A nanobody against a bacterial copper-binding protein

A surface that mixes hydrocarbon, charge and exposed backbone poses a chemical problem: a binder must cover the nonpolar patches without stranding polar groups away from water. This site, on a copper-binding protein from Gammaproteobacteria, presented such a mixture across its strands and loops. The binder was a nanobody of 126 residues, with three variable loops, CDR1 to CDR3, set on a framework.

Target sequence: KPGTVHTVATAQAVGVITAIDTKENILTLDHEAIPAIKWPAMTMGFKVADPALLNGLTVGEKVDFELKIEGESQIIVAVKKSS

Starting nanobody: DVQLVESGGGLVQAGGSLRLSCAASGFTFSSYNMYWGRQAPGKGREWVSGISSDGRLLAYASSVKGRFTISRDNAKNTLYLQMNNLKPEDTALYYCVKYTLLVDEDTGGIIPIEYWGQGTQVTVSS

Here is the predicted structure of the unmutated complex.
Amino acid sequence: KPGTVHTVATAQAVGVITAIDTKENILTLDHEAIPAIKWPAMTMGFKVADPALLNGLTVGEKVDFELKIEGESQIIVAVKKSS
Amino acid sequence: DVQLVESGGGLVQAGGSLRLSCAASGFTFSSYNMYWGRQAPGKGREWVSGISSDGRLLAYASSVKGRFTISRDNAKNTLYLQMNNLKPEDTALYYCVKYTLLVDEDTGGIIPIEYWGQGTQVTVSS
């Protein structure tokens, strides 16, 4: 079907930052359940697609974040502080 | 096809330790994230811990963080769970889990695919 946009699989999530690794670009989050992918609440580290996304973030902040699903990878592509 | 065989469960007193193993076959173990799940008596299944295919990214449920350590040996197709400072509430049937997400290329929908082993019983007495 020409013109069909291929949708990138993403999942929205919320969590509290427990660690930031700027050398490996890993954000560790105590995140709430992510129903779209049937993940329970867990503490888990995620690679971040763009190191600039880590700018201004601190341990202890609650954030909304977006995961891009590619094969066996779940990569953070957006981060926003929760208001 | 996919086979996941857990071992290492048993009866242990509170405060004790156990190490669970899972022998995996029927798939390329080193290419997949792997997980431990458990089911306590009278409760639903819950996820306990996860580890990325290369072993670099680890996940833990809050109830076990700091007490349990997940690891893998890709050369031996084996997943491990080191459980320390065990509590009676850790009593459960523990499962090795192969979990992957399929993306439907046409819709972008996410379809979880789960394989669970038969489990190994862990019983923690007070």

Residues are numbered sequentially along each chain, without an antibody numbering scheme. Every structure here, and every gain, loss or lack of change, was estimated by computation rather than measured. Each design was made from the current lead, initially the starting nanobody, and compared with it. Mutated positions always belong to the nanobody.

1. The first mutation was P to L at position 112, where the CDR3 proline rested against the target's K38. Predicted affinity was lower, and the starting nanobody remained the lead. No reliable bound arrangement emerged. Proline restrains the backbone as well as offering a compact nonpolar surface, and leucine may have failed to hold the loop in shape.

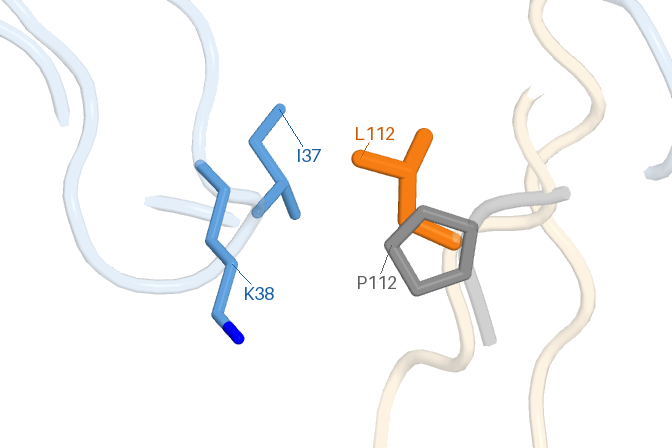
P to L at position 112 near the target's I37 and K38, with the old side chain gray, the new one orange and target residues blue. In every panel, a dashed line is a polar contact in that particular model; some don't hold up in repeat predictions, and the text doesn't count them.

2. In CDR2, S to Y at position 53 replaced a serine that had no persistent contact with the target. Predicted binding was essentially unchanged, and the mutation was not kept. The tyrosine lay against the target's E72. An added contact need not bring a net gain, perhaps because covering a carboxylate costs some of its hydration.

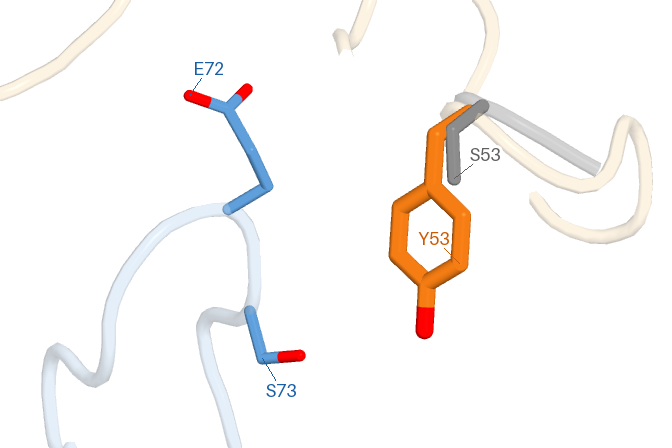
S to Y at position 53, with the target's E72 and S73.

3. The mutation I to G at position 110 removed a CDR3 side chain that lay against the target's A9 and I37. It was predicted to diminish binding and was dropped. The model gave no dependable pose. Glycine probably left a small hydrophobic patch uncovered and made the loop more flexible.

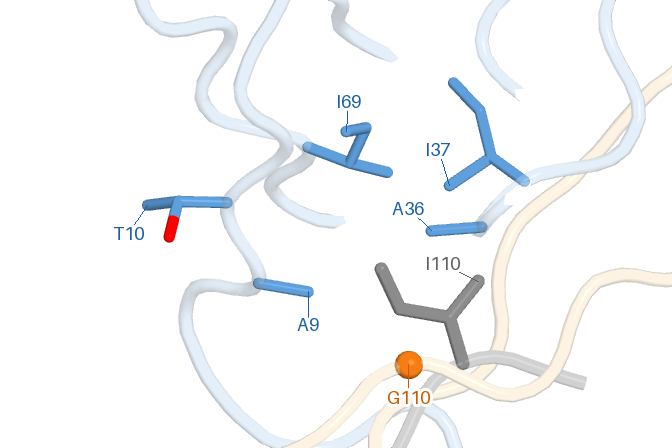
I to G at position 110, with target residues including A9, I37 and I69.

4. Also in CDR3, T to N at position 100 changed a threonine that hydrogen-bonded to the target's E72. This design scored below the current lead in predicted binding and was set aside. Its placement on the target was uncertain. Asparagine can also donate a hydrogen bond, so the precise reach or branched shape of threonine may have mattered.

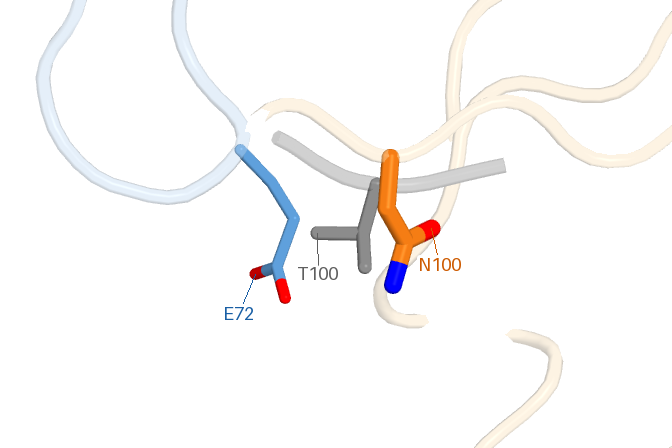
T to N at position 100, with the target's E72.

5. The mutation L to E at position 57 altered a CDR2 leucine that leaned on the target's I26. Predicted binding was reduced, and the leucine stayed. No convincing complex was obtained. A carboxylate is costly to bury and was probably a poor partner for isoleucine.

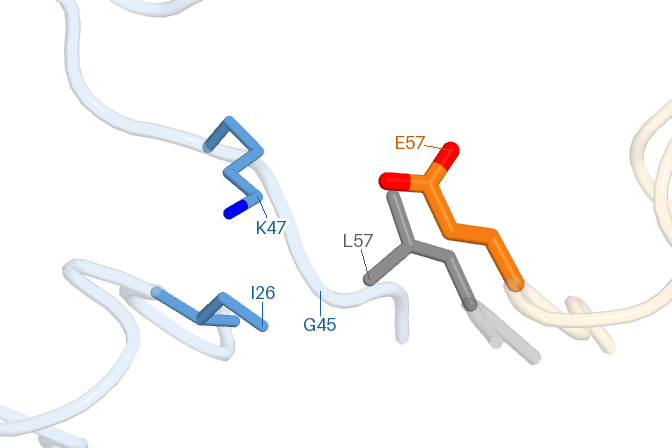
L to E at position 57, with the target's I26, G45 and K47.

6. This design combined L to A at position 58 in CDR2 with E to R at position 105 in CDR3. L58 had grazed the target's T43, M44 and G45, and E105 had only brushed its H6. The modelled interface deteriorated, and neither mutation was kept. With no trustworthy pose, the loss could not be assigned to the smaller side chain, the reversed charge or their combination.

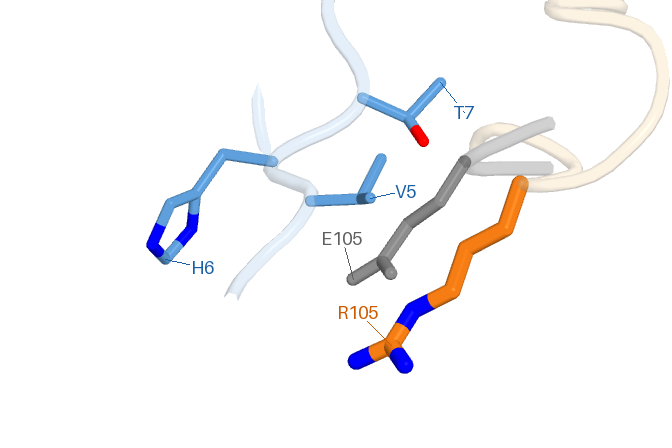
E to R at position 105, with the target's V5, H6 and T7.

7. Here S to E at position 31 in CDR1 accompanied L to F at position 58. S31 had made marginal contact with the target's E72, and L58 with its T43 to G45 stretch. Predicted affinity was higher, and the design became the current lead, carrying both mutations. E31 still only skimmed E72, while F58 formed a backbone-to-backbone hydrogen bond with the target's G45. An unfavorable approach between the nanobody's R56 and the target's K47 also disappeared. CDR2 may have settled better against the strand, although neither mutation was tested alone.

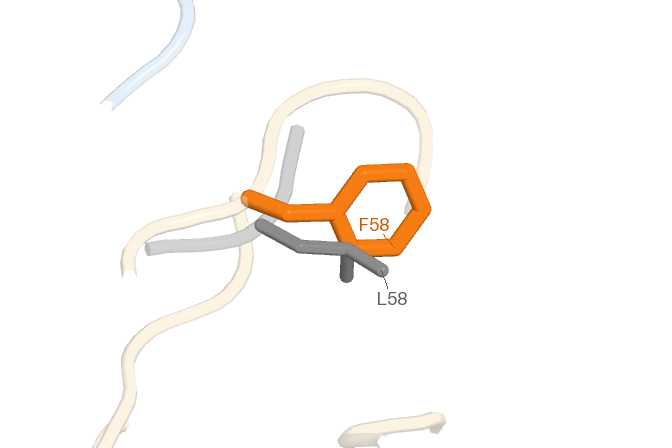
L to F at position 58, with no target residue near enough to be drawn.

8. The mutation V to F at position 103 enlarged a CDR3 side chain that sat against the target's A9. Predicted binding was sharply reduced, and valine was retained. The variant found no well-defined pose. The aromatic ring was plausibly too large for a place where the loop ran close to the target.

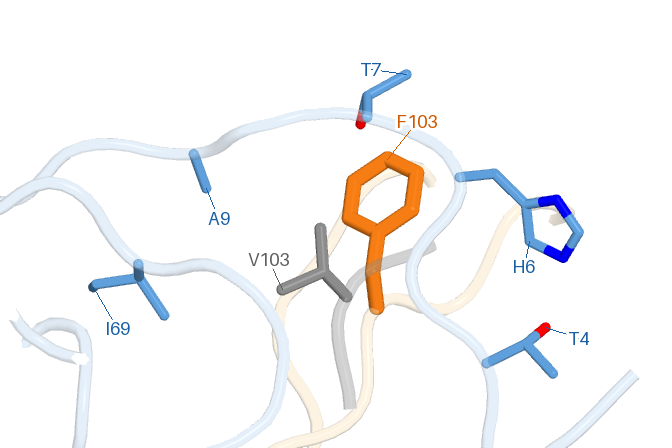
V to F at position 103, with target residues including H6, T7 and A9.

9. In CDR1, N to L at position 33 replaced an asparagine that was hydrogen-bonded to the target's E72, with backbone atoms of both residues taking part. The design scored far below the current lead in predicted affinity and was discarded. Its binding geometry was unresolved. Leucine is close to asparagine in size but lacks the amide, suggesting that this position needed polar bonding.

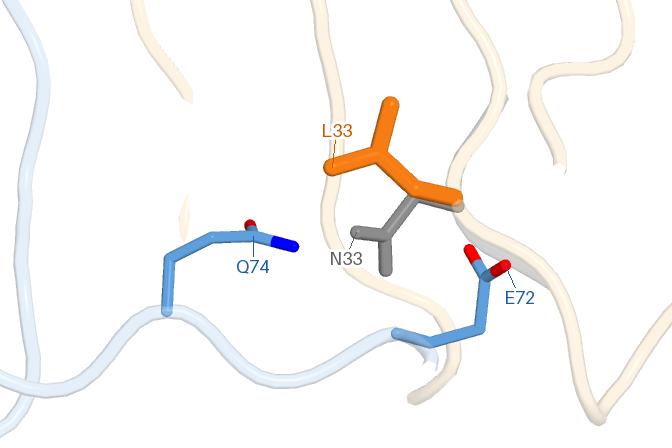
N to L at position 33, with the variant overlaid on the earlier design's pose near the target's E72 and Q74.

10. This design paired E to S at position 31, restoring the original residue, with I to L at position 110. E31 had been at the fringe of the target's E72, while I110 covered its A9 and I37. Predicted affinity was much lower, so the lead stood. No credible pose was found. Moving the branch point of I110 may have spoiled a close fit, but the simultaneous reversion left the cause open.

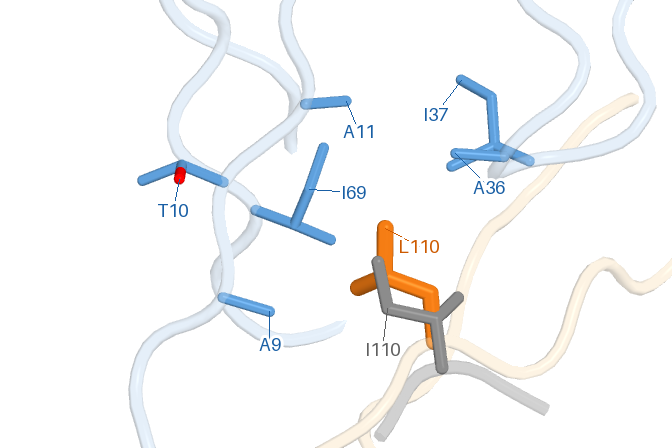
I to L at position 110, with target residues including A9, A11 and I37.

11. The mutation D to Y at position 106 replaced a CDR3 aspartate that scarcely reached the target's T7. The modelled interface improved, and this design became the current lead. Y106 lay against the target's K1 and P2, and the nanobody's V103 gained contacts with the target's H6, T7 and V8. Exchanging a charge for a broad ring may have helped seat the loop along the start of the target chain.

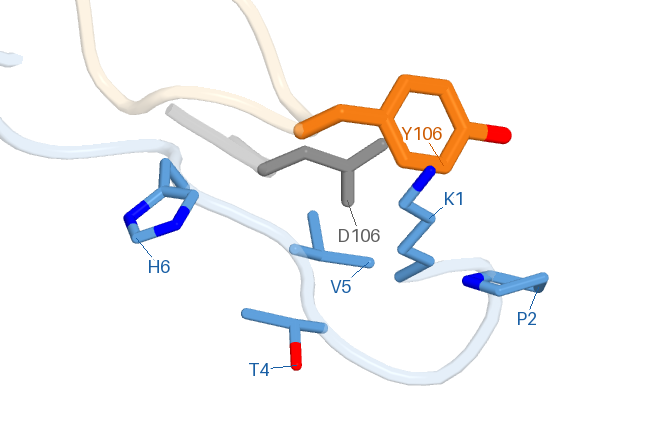
D to Y at position 106, with target residues including K1, P2 and H6.

12. The mutation P to L at position 112 was applied to this lead, in which the proline still met the target's K38. It was predicted to diminish binding greatly and was not adopted. Again no reliable pose emerged. The added contacts elsewhere in CDR3 apparently could not make up for losing the proline.

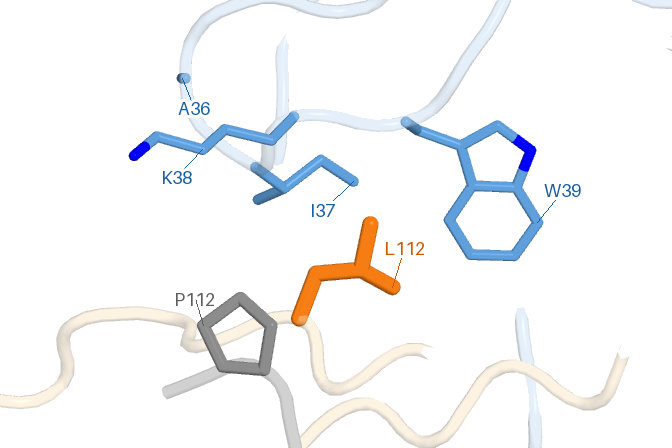
P to L at position 112, with the target's A36, I37, K38 and W39.

13. In CDR2, R to I at position 56 removed an arginine that formed a salt bridge with the target's E24 and, in this lead, again lay near its positively charged K47. The mutation was predicted to boost binding and was carried forward. I56 made no lasting contact with the target. Relief of repulsion may have outweighed the lost salt bridge, since exposed ion pairs often contribute little in water.

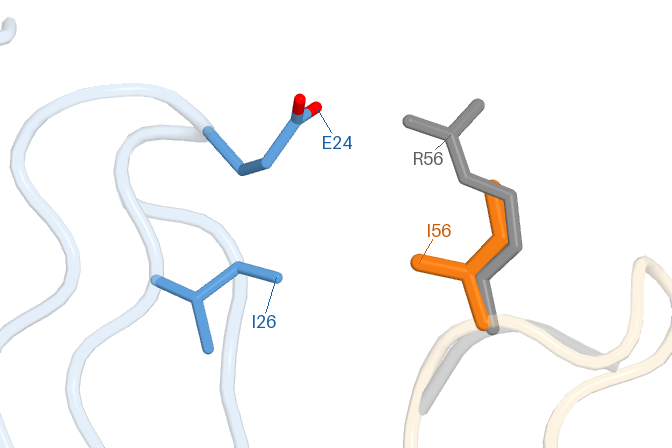
R to I at position 56, with the target's E24 and I26.

14. The mutation I to P at position 110 again changed the side chain covering the target's A9 and I37. The modelled interface deteriorated markedly, and isoleucine was kept. Proline touched I37 but no longer A9. The nanobody's V103 lost contact with the target's H6, although its Y99 gained a hydrogen bond to the target's W39. The short, rigid ring probably covered too little of the patch and shifted the loop.

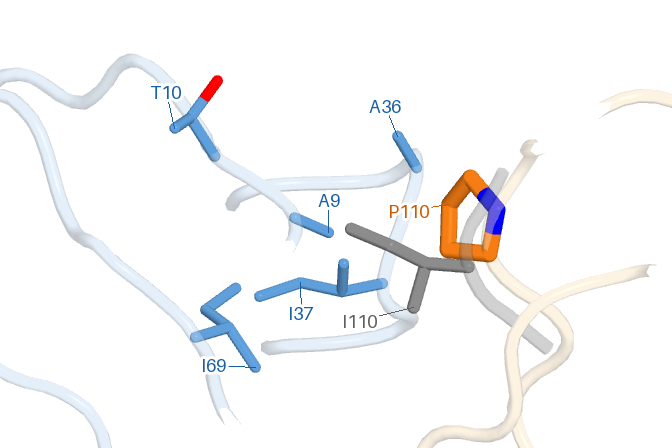
I to P at position 110, with target residues including A9, I37 and I69.

15. The mutation L to K at position 57 changed a leucine that now contacted both I26 and K47 of the target. Predicted affinity was far lower, and the lead was unchanged. The complex could not be modelled with confidence. Lysine may have been repelled by K47, but glutamate had also fared poorly here, so loss of nonpolar packing was the simpler common explanation.

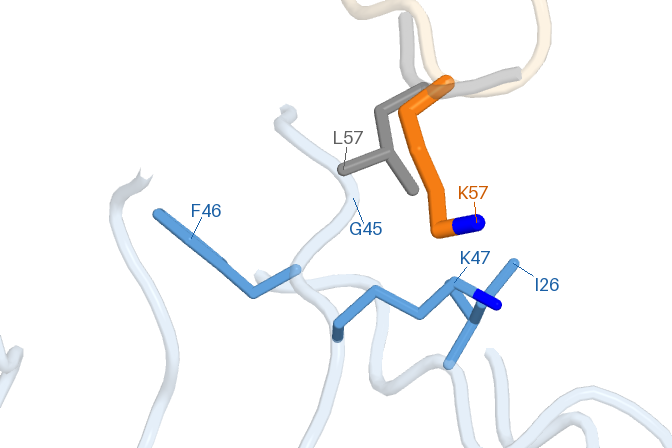
L to K at position 57, with the variant overlaid on the earlier design's pose near the target's I26, F46 and K47.

16. In CDR3, Y to F at position 99 removed the hydroxyl from a tyrosine that hydrogen-bonded to the backbone of the target's I37 and lay against its W39. Predicted binding was improved, making this design the current lead. F99 nestled against the target's K38 and W39, and the nanobody's N33 added packing against the target's E72. The hydrogen bond may not have repaid the cost of taking the hydroxyl out of water, while the plain ring could settle against nonpolar atoms.

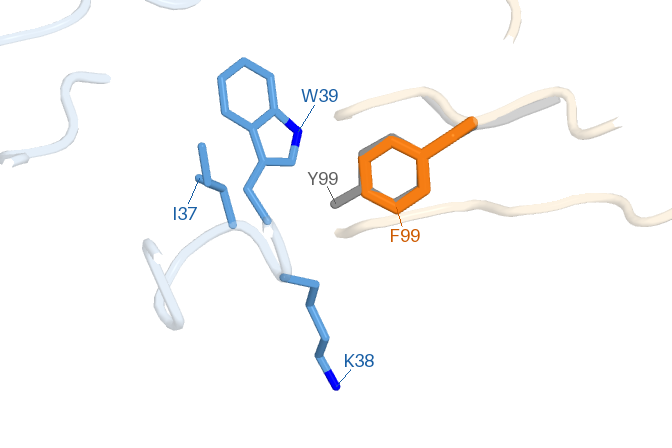
Y to F at position 99, with the target's I37, K38 and W39.

17. The mutation T to D at position 100 replaced a threonine that, in this lead, rested against the target's E72. The design scored far below the lead in predicted binding and was rejected. D100 put a negative charge beside E72, and the nanobody's N33 lost its packing on that residue. Repulsion was a likely cause, though the earlier loss with neutral asparagine suggested that shape also counted.

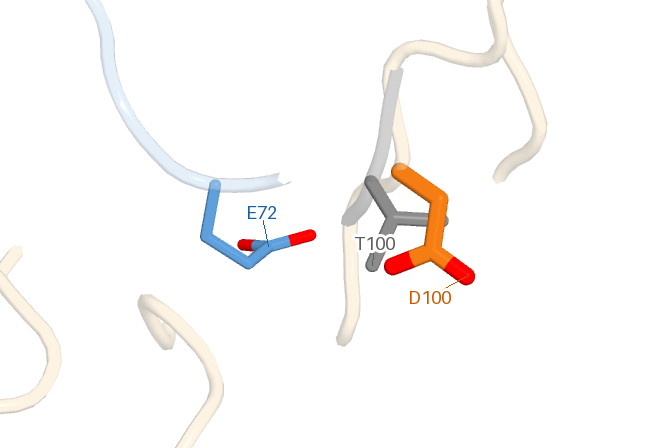
T to D at position 100, with the target's E72.

18. The mutation P to L at position 112 was made in the lead containing F99, where the proline continued to touch the target's K38. Predicted binding was greatly reduced, and proline stayed. The pose was once more indeterminate. A loss in three different backgrounds supported a specific need for proline's shape or rigidity.

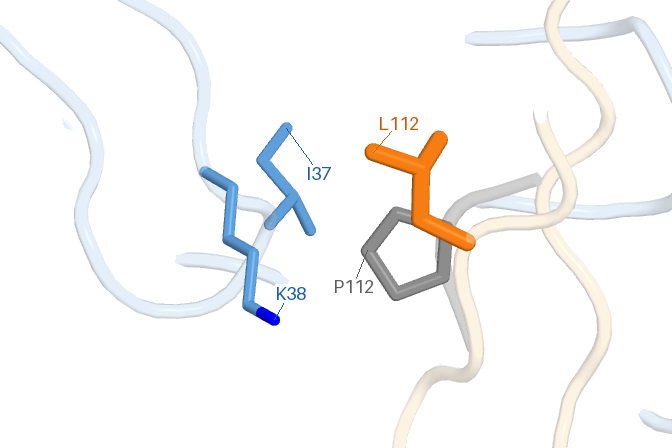
P to L at position 112, with the target's I37 and K38.

The best overall was design 16, which carried E31, I56, F58, F99 and Y106. Its predicted affinity was much higher than that of the starting nanobody, and its interface was modelled with confidence. Y106 no longer showed a steady contact in the final model, whereas the nanobody's E105 lay against the target's V5 and shared a backbone hydrogen bond with its H6.

Final nanobody: DVQLVESGGGLVQAGGSLRLSCAASGFTFSEYNMYWGRQAPGKGREWVSGISSDGILFAYASSVKGRFTISRDNAKNTLYLQMNNLKPEDTALYYCVKFTLLVDEYTGGIIPIEYWGQGTQVTVSS

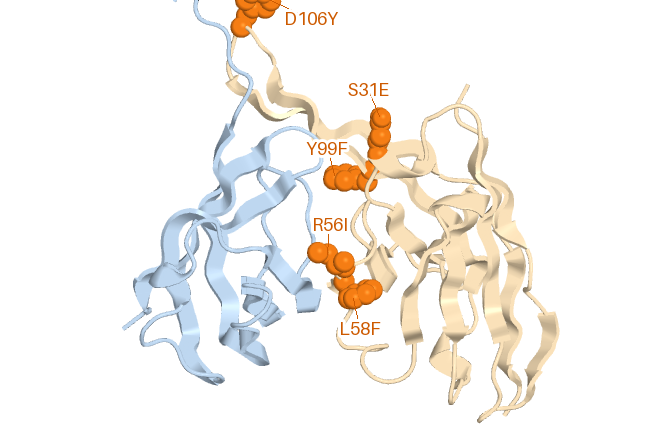
The final complex, with the target pale blue, the nanobody pale orange and side chains that differ from the start as orange spheres.

For this target, the predictions favored a closely fitted, largely nonpolar CDR3. This meant phenylalanine at position 99 against the target's K38 and W39, a compact valine at 103 along its H6 to A9, isoleucine at 110 over its A9 and I37, and proline at 112 beside its K38. Tyrosine was preferred to aspartate at 106, possibly for its effect on the loop. The nanobody's L101, never varied, covered the target's I37 and I69.

Around the target's E72, the predictions favored neutral polar side chains, asparagine at 33 and threonine at 100. In CDR2 they favored leucine at 57 against the target's I26, F46 and K47, and isoleucine over arginine at 56. The nanobody's F58 and Y60 made backbone hydrogen bonds with the target's G45 and T43, although F58 was favored only in combination with E31. The nanobody's W47 and A59, also untested, added packing around the target's M42.

The changes to avoid, by these predictions, were either charge at 57, leucine at 33 or 112, asparagine or aspartate at 100, a bulky ring at 103, and glycine or proline at 110. Fit appeared to matter more than the mere presence of a polar bond, since giving up a salt bridge at 56 and a hydrogen bond at 99 each improved predicted binding.